A nanobody against an Acinetobacter single-stranded DNA-binding protein

The starting design is a 112-residue nanobody that sits mainly on the strands of its target, a single-stranded DNA-binding protein from an unclassified Acinetobacter. All structures and binding effects described here are computed, not measured.

Target sequence: MIEALVSGKMLAKPTQKEGKNKKPFVLARVTAQSHNEDSVTVSVIAFNEDAQETLLKLDKGDLVSIAGKASPKLWEDLKGEKHSSLDLVANRVLTVFDATATNSQKAEGANV

Starting nanobody: EVQLVESGGGLVQAGGSLRLSCVASGITVSPPVLAWYRQPPGNERDWVATIMSIFTFYADSVKGRFTVSRDNAKNTLYLQMNSLEPEDTATYYCWDWDDDIWGQGTLVTVSS

Backbone model:
Amino acid sequence: MIEALVSGKMLAKPTQKEGKNKKPFVLARVTAQSHNEDSVTVSVIAFNEDAQETLLKLDKGDLVSIAGKASPKLWEDLKGEKHSSLDLVANRVLTVFDATATNSQKAEGANV
Amino acid sequence: EVQLVESGGGLVQAGGSLRLSCVASGITVSPPVLAWYRQPPGNERDWVATIMSIFTFYADSVKGRFTVSRDNAKNTLYLQMNSLEPEDTATYYCWDWDDDIWGQGTLVTVSS
């Protein structure tokens, strides 16, 4: 089992689906940059209620940090190019919204 | 254009087994997040199972009886249903999270 902490930007609004018998889960896609400016797509699923609530506050482009169980994957696109991706079962989600206060002197600078 | 086509539904005796297939075509070059849902007659659509790369998730009502799997070479999602009960009678749908599309469904009827 691999535990990871991933920081990146939301690729789209999170998706929530509901079943009659169970609490909903949330799906999200995040893009994270590697050390050489390449991006990695992260597919996130959250069953944890606090993680779901935090994700649902986010929109495309919002910053997020997610901790959880990870599975790395290499896949090949239609052009034959190989890409890295990461599947992540979220345990904890942190956002700028959780850290943002009226007193934050770096709120604008952090977003630039 | 993305399309999902379910098959394998039919009439089966209680205690029996059935395997459903969902063939995805027109999928873009992302590993898709795919799920099975079912709609019993006169009831709301319920979540059954989700596959995200190597992670699989199940509703409690089917855990231990149903298995979701995928053949990436064929872009096909499977649902193996064992120990079927009359309450499993439903139209089974395949859902693609990335494109938010559904297949047409395949009817499963479990008789006593």

Numbering is sequential along each chain, not by an antibody scheme. The binder's CDR1 lies against target Lys73 and Trp75, CDR2 covers a stretch including Ile45, Phe47, Asp87 and Val89, and CDR3 meets Thr15, Lys17, Leu27 and Arg29. Every edit is to the binder, and the parent sequence is the best design at that point.

The binder with tyrosine in place of Phe57 and methionine in place of Asp100 is predicted to underperform the starting parent sequence badly. Phe57 rests on target Ile45, Phe47 and Val89, while Asp100 forms a salt bridge with target Lys17. The variant has no reliable placement, so either the hydroxyl added at a nonpolar patch or the lost charge could be responsible.

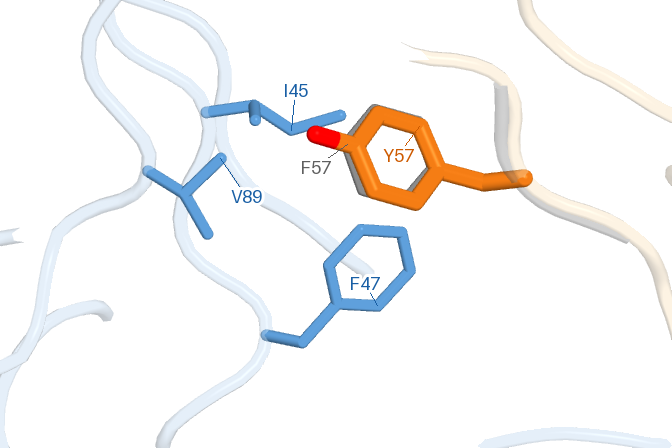
Tyrosine in place of Phe57, overlaid on the parent's pose near target Ile45, Phe47 and Val89, with the old side chain gray, the new one orange and the target blue. In every panel, a dashed line is a polar contact in that particular model; a bond that most other predictions lack is treated as absent in the text.

With aspartate in place of both Pro32 and Phe55, the binder is expected to bind more strongly, and this design becomes the parent sequence. Pro32 has no lasting contact, whereas Asp32 forms salt bridges with target Arg29 and Lys73 and a hydrogen bond to Ser43. Asp55 trades packing on target Ser71, Asp87 and Val89 for a hydrogen bond to Ser71. The new charge pairing plausibly outweighs Asp32's closeness to the target's acidic Asp87, though neither edit is tested alone.

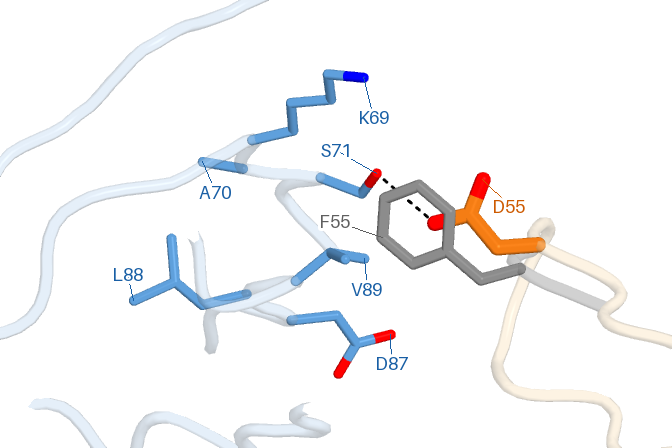
Aspartate in place of Phe55, with target Ser71, Asp87 and Val89 among the residues shown.

Isoleucine in place of Val33, with leucine in place of Phe57, strongly disfavors predicted binding. No dependable pose emerges. Val33 touches target Leu27, where a larger side chain may not fit, and leucine lacks the broad ring that Phe57 lays on the nonpolar patch. Their effects cannot be separated.

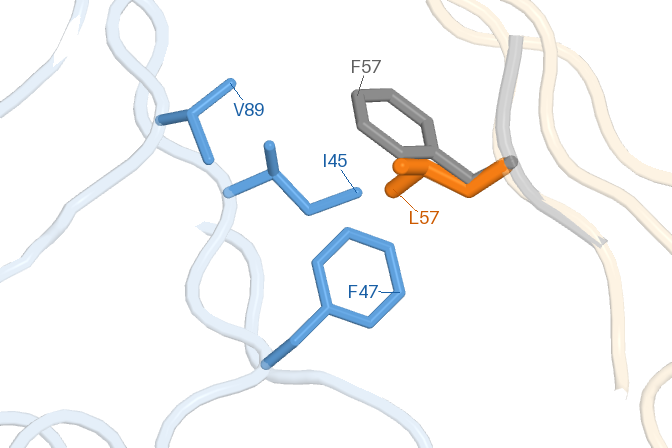
Leucine in place of Phe57, overlaid on the parent's pose beside target Ile45, Phe47 and Val89.

For valine in place of Thr50, the prediction is far worse than for the parent sequence. Threonine only grazes target Phe25 and Ile45; valine packs against both, and binder Asp60 gains a salt bridge to target Lys23. However, binder Asp32 loses both salt bridges and its hydrogen bond. Better local packing appears to come with a costly shift elsewhere.

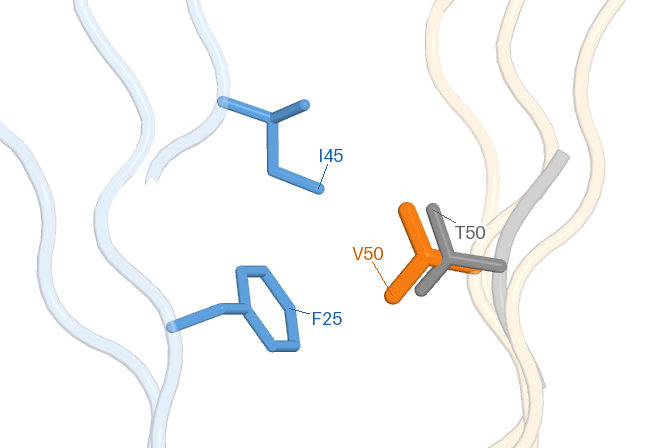
Valine in place of Thr50, beside target Phe25 and Ile45.

If the binder acquires leucine in place of both Ile54 and Trp97, the complex is expected to be much less stable. Ile54 starts out against target Ser71, while Trp97 spans target Thr15, Leu27, Ala28 and Arg29 and hydrogen-bonds to Thr15. The variant cannot be placed with confidence. Losing the indole is the likelier cause, since leucine offers neither its area nor its hydrogen bond.

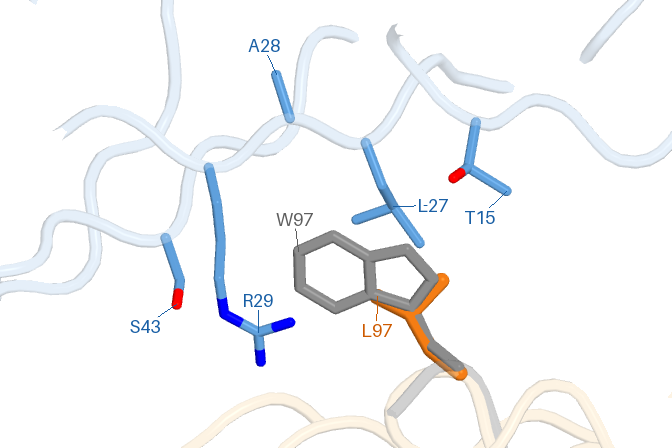
Leucine in place of Trp97, overlaid on the parent's pose near target Thr15, Leu27, Ala28, Arg29 and Ser43.

Relative to the parent sequence, proline in place of Ser30 makes the modelled interaction stronger, and the edit is kept. Neither residue holds a steady contact with the target, so contacts do not explain the gain. Proline restricts the backbone and may help CDR1 hold its shape.

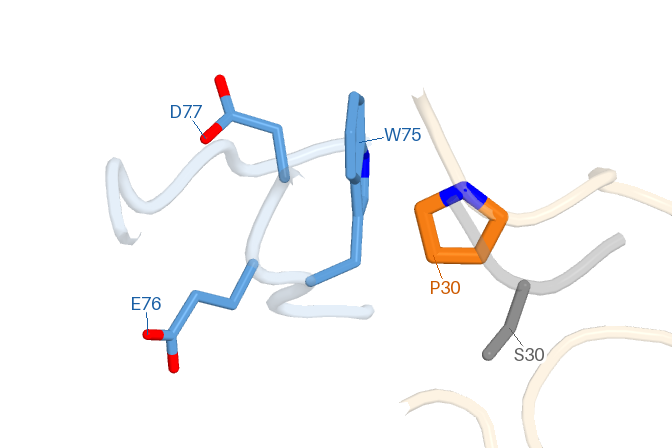
Proline in place of Ser30, near target Trp75, Glu76 and Asp77.

The binder with arginine in place of Val29 and asparagine in place of Asp98 is predicted to outbind the parent sequence, and both edits carry forward. The new arginine packs on target Trp75, as valine does, but brings positive charge near target Lys73. Asn98 replaces a salt bridge to the target's own Arg29 with a hydrogen bond. Arginine can lie favorably along an aromatic ring, but the contacts do not clearly account for the gain.

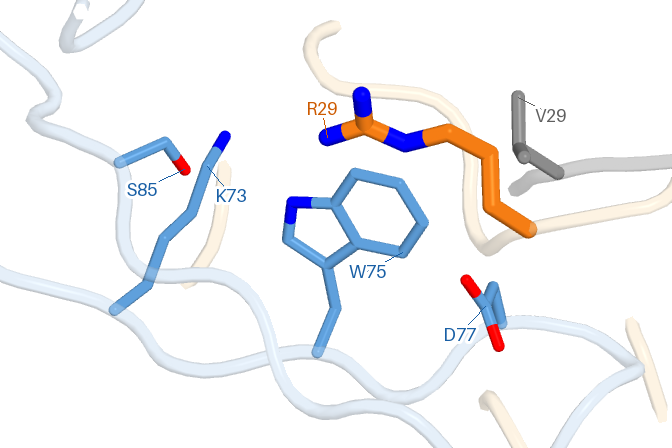
Arginine in place of Val29, with target Lys73, Trp75, Asp77 and Ser85.

With phenylalanine in place of Asp55 and lysine in place of Thr56, the binder is expected to bind about as strongly as before, so the parent sequence stays. Phe55 exchanges the hydrogen bond to target Ser71 for packing on Lys69, Ala70, Ser71 and Val89. Position 56 makes no steady contact either way. Binder Ser53 loses its backbone hydrogen bond to target Asp87, while binder Met52 gains packing on Leu88. These trades seem to balance, hinting that Asp32 drove the earlier gain.

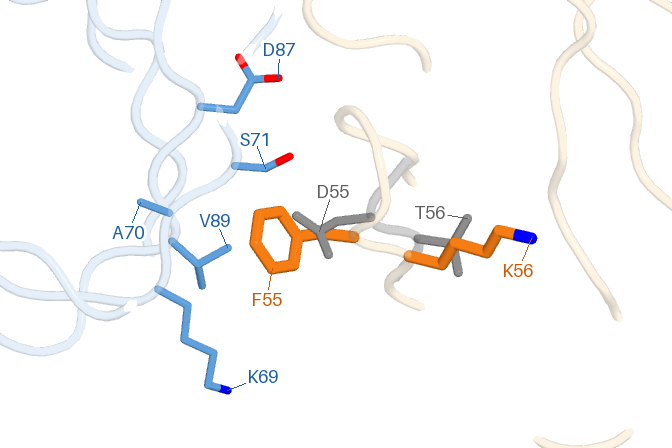
Phenylalanine in place of Asp55 and lysine in place of Thr56, near target Lys69, Ala70, Ser71, Asp87 and Val89.

Serine in place of Ala59 has a roughly neutral influence on predicted binding and is not kept. Neither small side chain engages the target consistently, so the added hydroxyl seems to have no partner there.

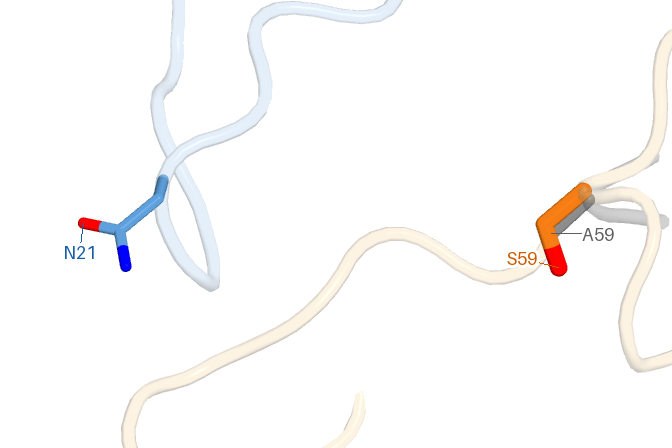
Serine in place of Ala59, near target Asn21.

For serine in place of Ile54, the computed result is worse than for the parent sequence. Isoleucine just brushes target Ser71, serine has no stable contact, and binder Ser53 loses its backbone hydrogen bond to target Asp87. Isoleucine may support the shape of CDR2, although that bond also disappears in the Phe55 design without a net penalty.

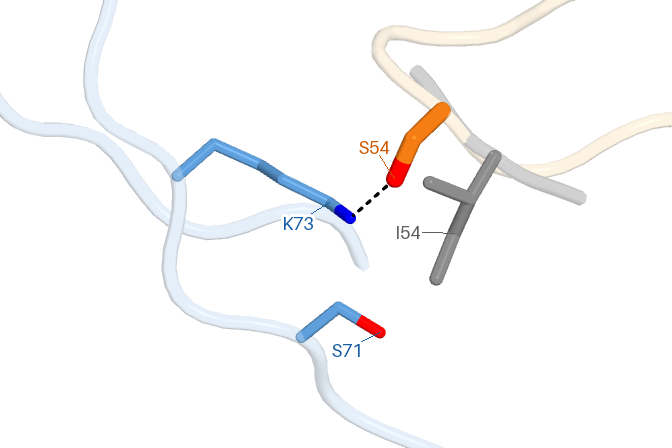
Serine in place of Ile54, near target Ser71 and Lys73.

If the binder acquires lysine in place of Thr56 alone, the complex is expected to be about as stable as before, and the parent sequence is unchanged. Both side chains stay clear of the target, though binder Ile54 settles more closely on target Ser71. This suggests that restoring Phe55 is also roughly neutral by itself.

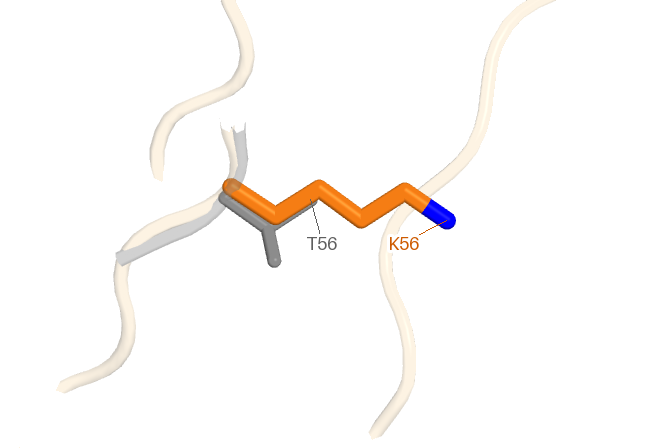
Lysine in place of Thr56, with no target residue close enough to be drawn.

Relative to the parent sequence, serine in place of Thr50 makes the modelled interaction weaker. Serine still grazes target Phe25 but no longer reaches Ile45. Binder Asp55 loses its hydrogen bond to target Ser71, while binder Asp32 gains packing on Ser43. Taken with the valine result, this suggests that threonine's methyl and hydroxyl both help seat CDR2.

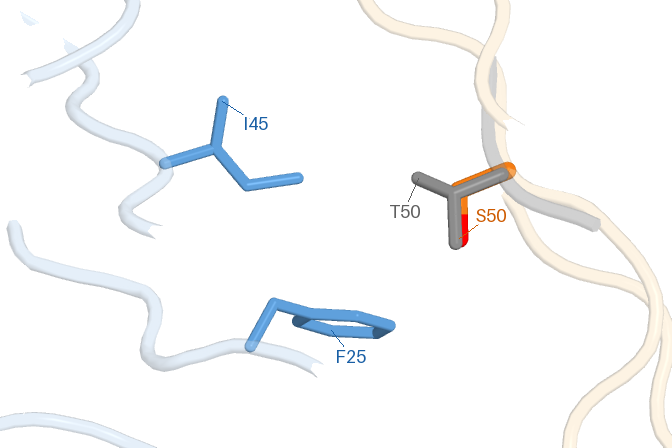
Serine in place of Thr50, beside target Phe25 and Ile45.

The binder with asparagine in place of Ser53 and glutamate in place of Asp100 is predicted to underperform the parent sequence. Ser53 packs on target Lys73 and hydrogen-bonds to Asp87 through both backbone and side chain; asparagine only skims Ser71, Pro72 and Asp87. Glu100 keeps the charge but loses the salt bridge to target Lys17. Binder Met52 and Asp55 also lose contacts. Both replacements may be too long for their partners.

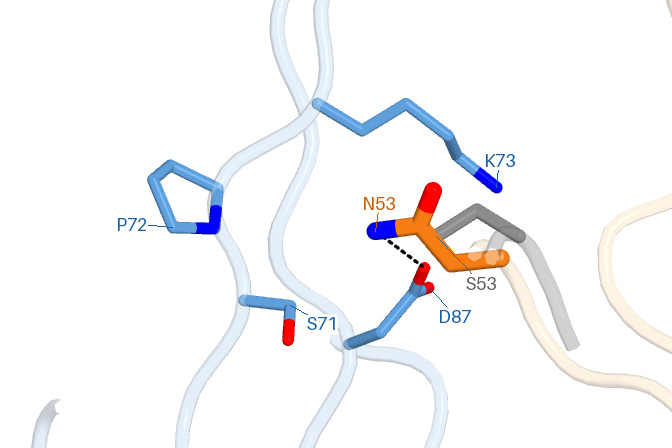
Asparagine in place of Ser53, with target Ser71, Pro72, Lys73 and Asp87.

With glutamate in place of Thr50 and phenylalanine in place of Ser53, the binder is expected to bind far more weakly. Its position on the target is uncertain. Glutamate would bring charge toward the nonpolar target Phe25 and Ile45, and phenylalanine removes the hydroxyl that bonds to target Asp87. Either could suffice.

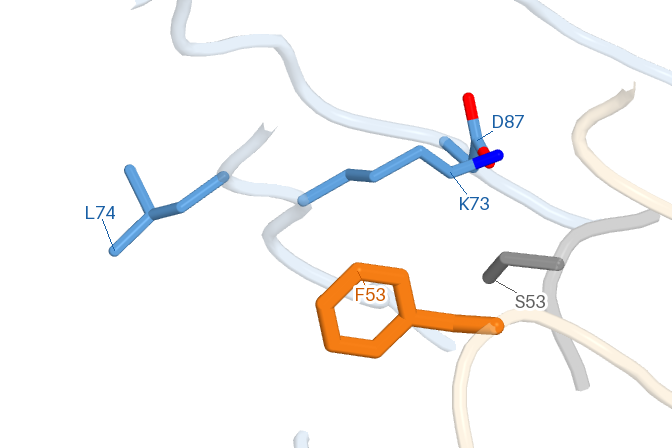
Phenylalanine in place of Ser53, near target Lys73, Leu74 and Asp87.

Phenylalanine in place of Trp95 strongly disfavors predicted binding. Trp95 lies against target Thr15, Lys17 and Leu27, and the variant finds no convincing pose. Since this is a single edit, it suggests that an aromatic ring is not enough and the larger indole is needed.

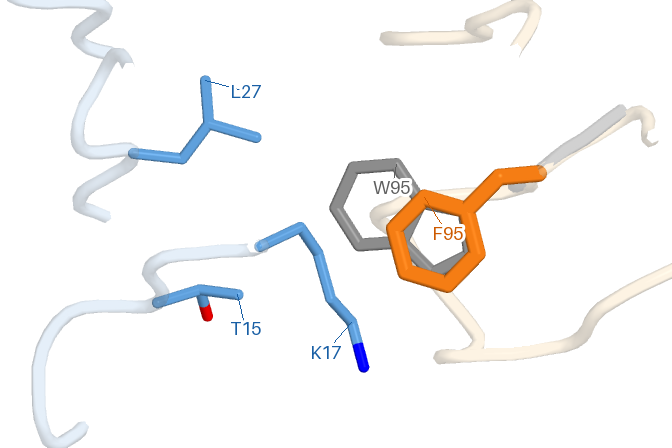
Phenylalanine in place of Trp95, overlaid on the parent's pose beside target Thr15, Lys17 and Leu27.

For asparagine in place of Thr50 with histidine in place of Asp100, the prediction is far worse than for the parent sequence. No trustworthy pose results. Asparagine would put an amide beside target Phe25 and Ile45, and histidine lacks the negative charge that pairs with target Lys17. The blame cannot be divided.

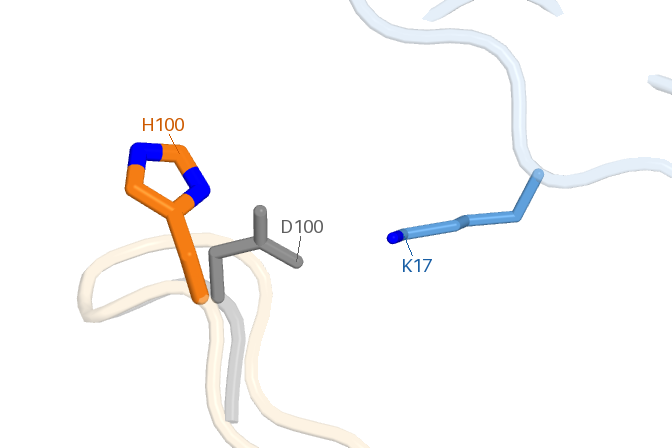
Histidine in place of Asp100, overlaid on the parent's pose near target Lys17.

The best design overall carries Arg29, Pro30, Asp32, Asp55 and Asn98. It is predicted to bind far better than the starting nanobody, with a confidently modelled interface.

Final nanobody: EVQLVESGGGLVQAGGSLRLSCVASGITRPPDVLAWYRQPPGNERDWVATIMSIDTFYADSVKGRFTVSRDNAKNTLYLQMNSLEPEDTATYYCWDWNDDIWGQGTLVTVSS

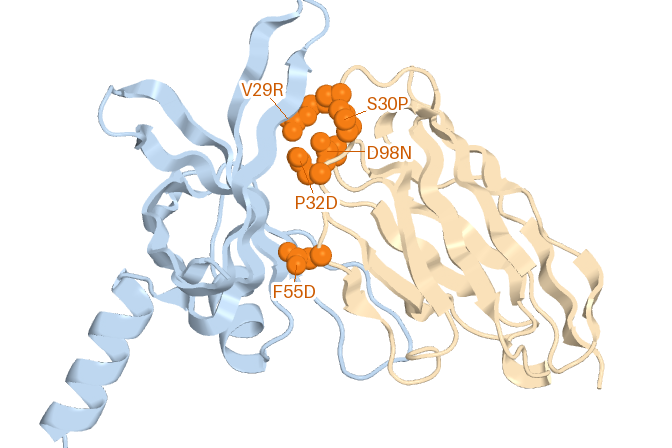
The final complex, with the target pale blue, the binder pale orange and the side chains that differ from the start as orange spheres.

Against this target, the predictions favor large aromatic side chains on its exposed strands: binder Trp95 and Trp97 around target Thr15 and Leu27, and binder Phe57 on target Ile45, Phe47 and Val89. Binder Trp47 and Met52 add packing but are never varied. Short acidic side chains suit the target's basic residues, with binder Asp32 between Arg29 and Lys73 and binder Asp100 at Lys17. The predictions also favor binder Ser53 facing target Asp87, threonine at 50, isoleucine at 54, proline at 30, and the pairing of Arg29 with Asn98. Binder positions 55, 56 and 59 tolerate the alternatives tried.

They disfavor shrinking Trp95, replacing Thr50 even with valine or serine, and putting serine at 54. Changes to binder Val33, Ser53, Phe57, Trp97 and Asp100 also fare poorly, though that evidence comes only from paired edits.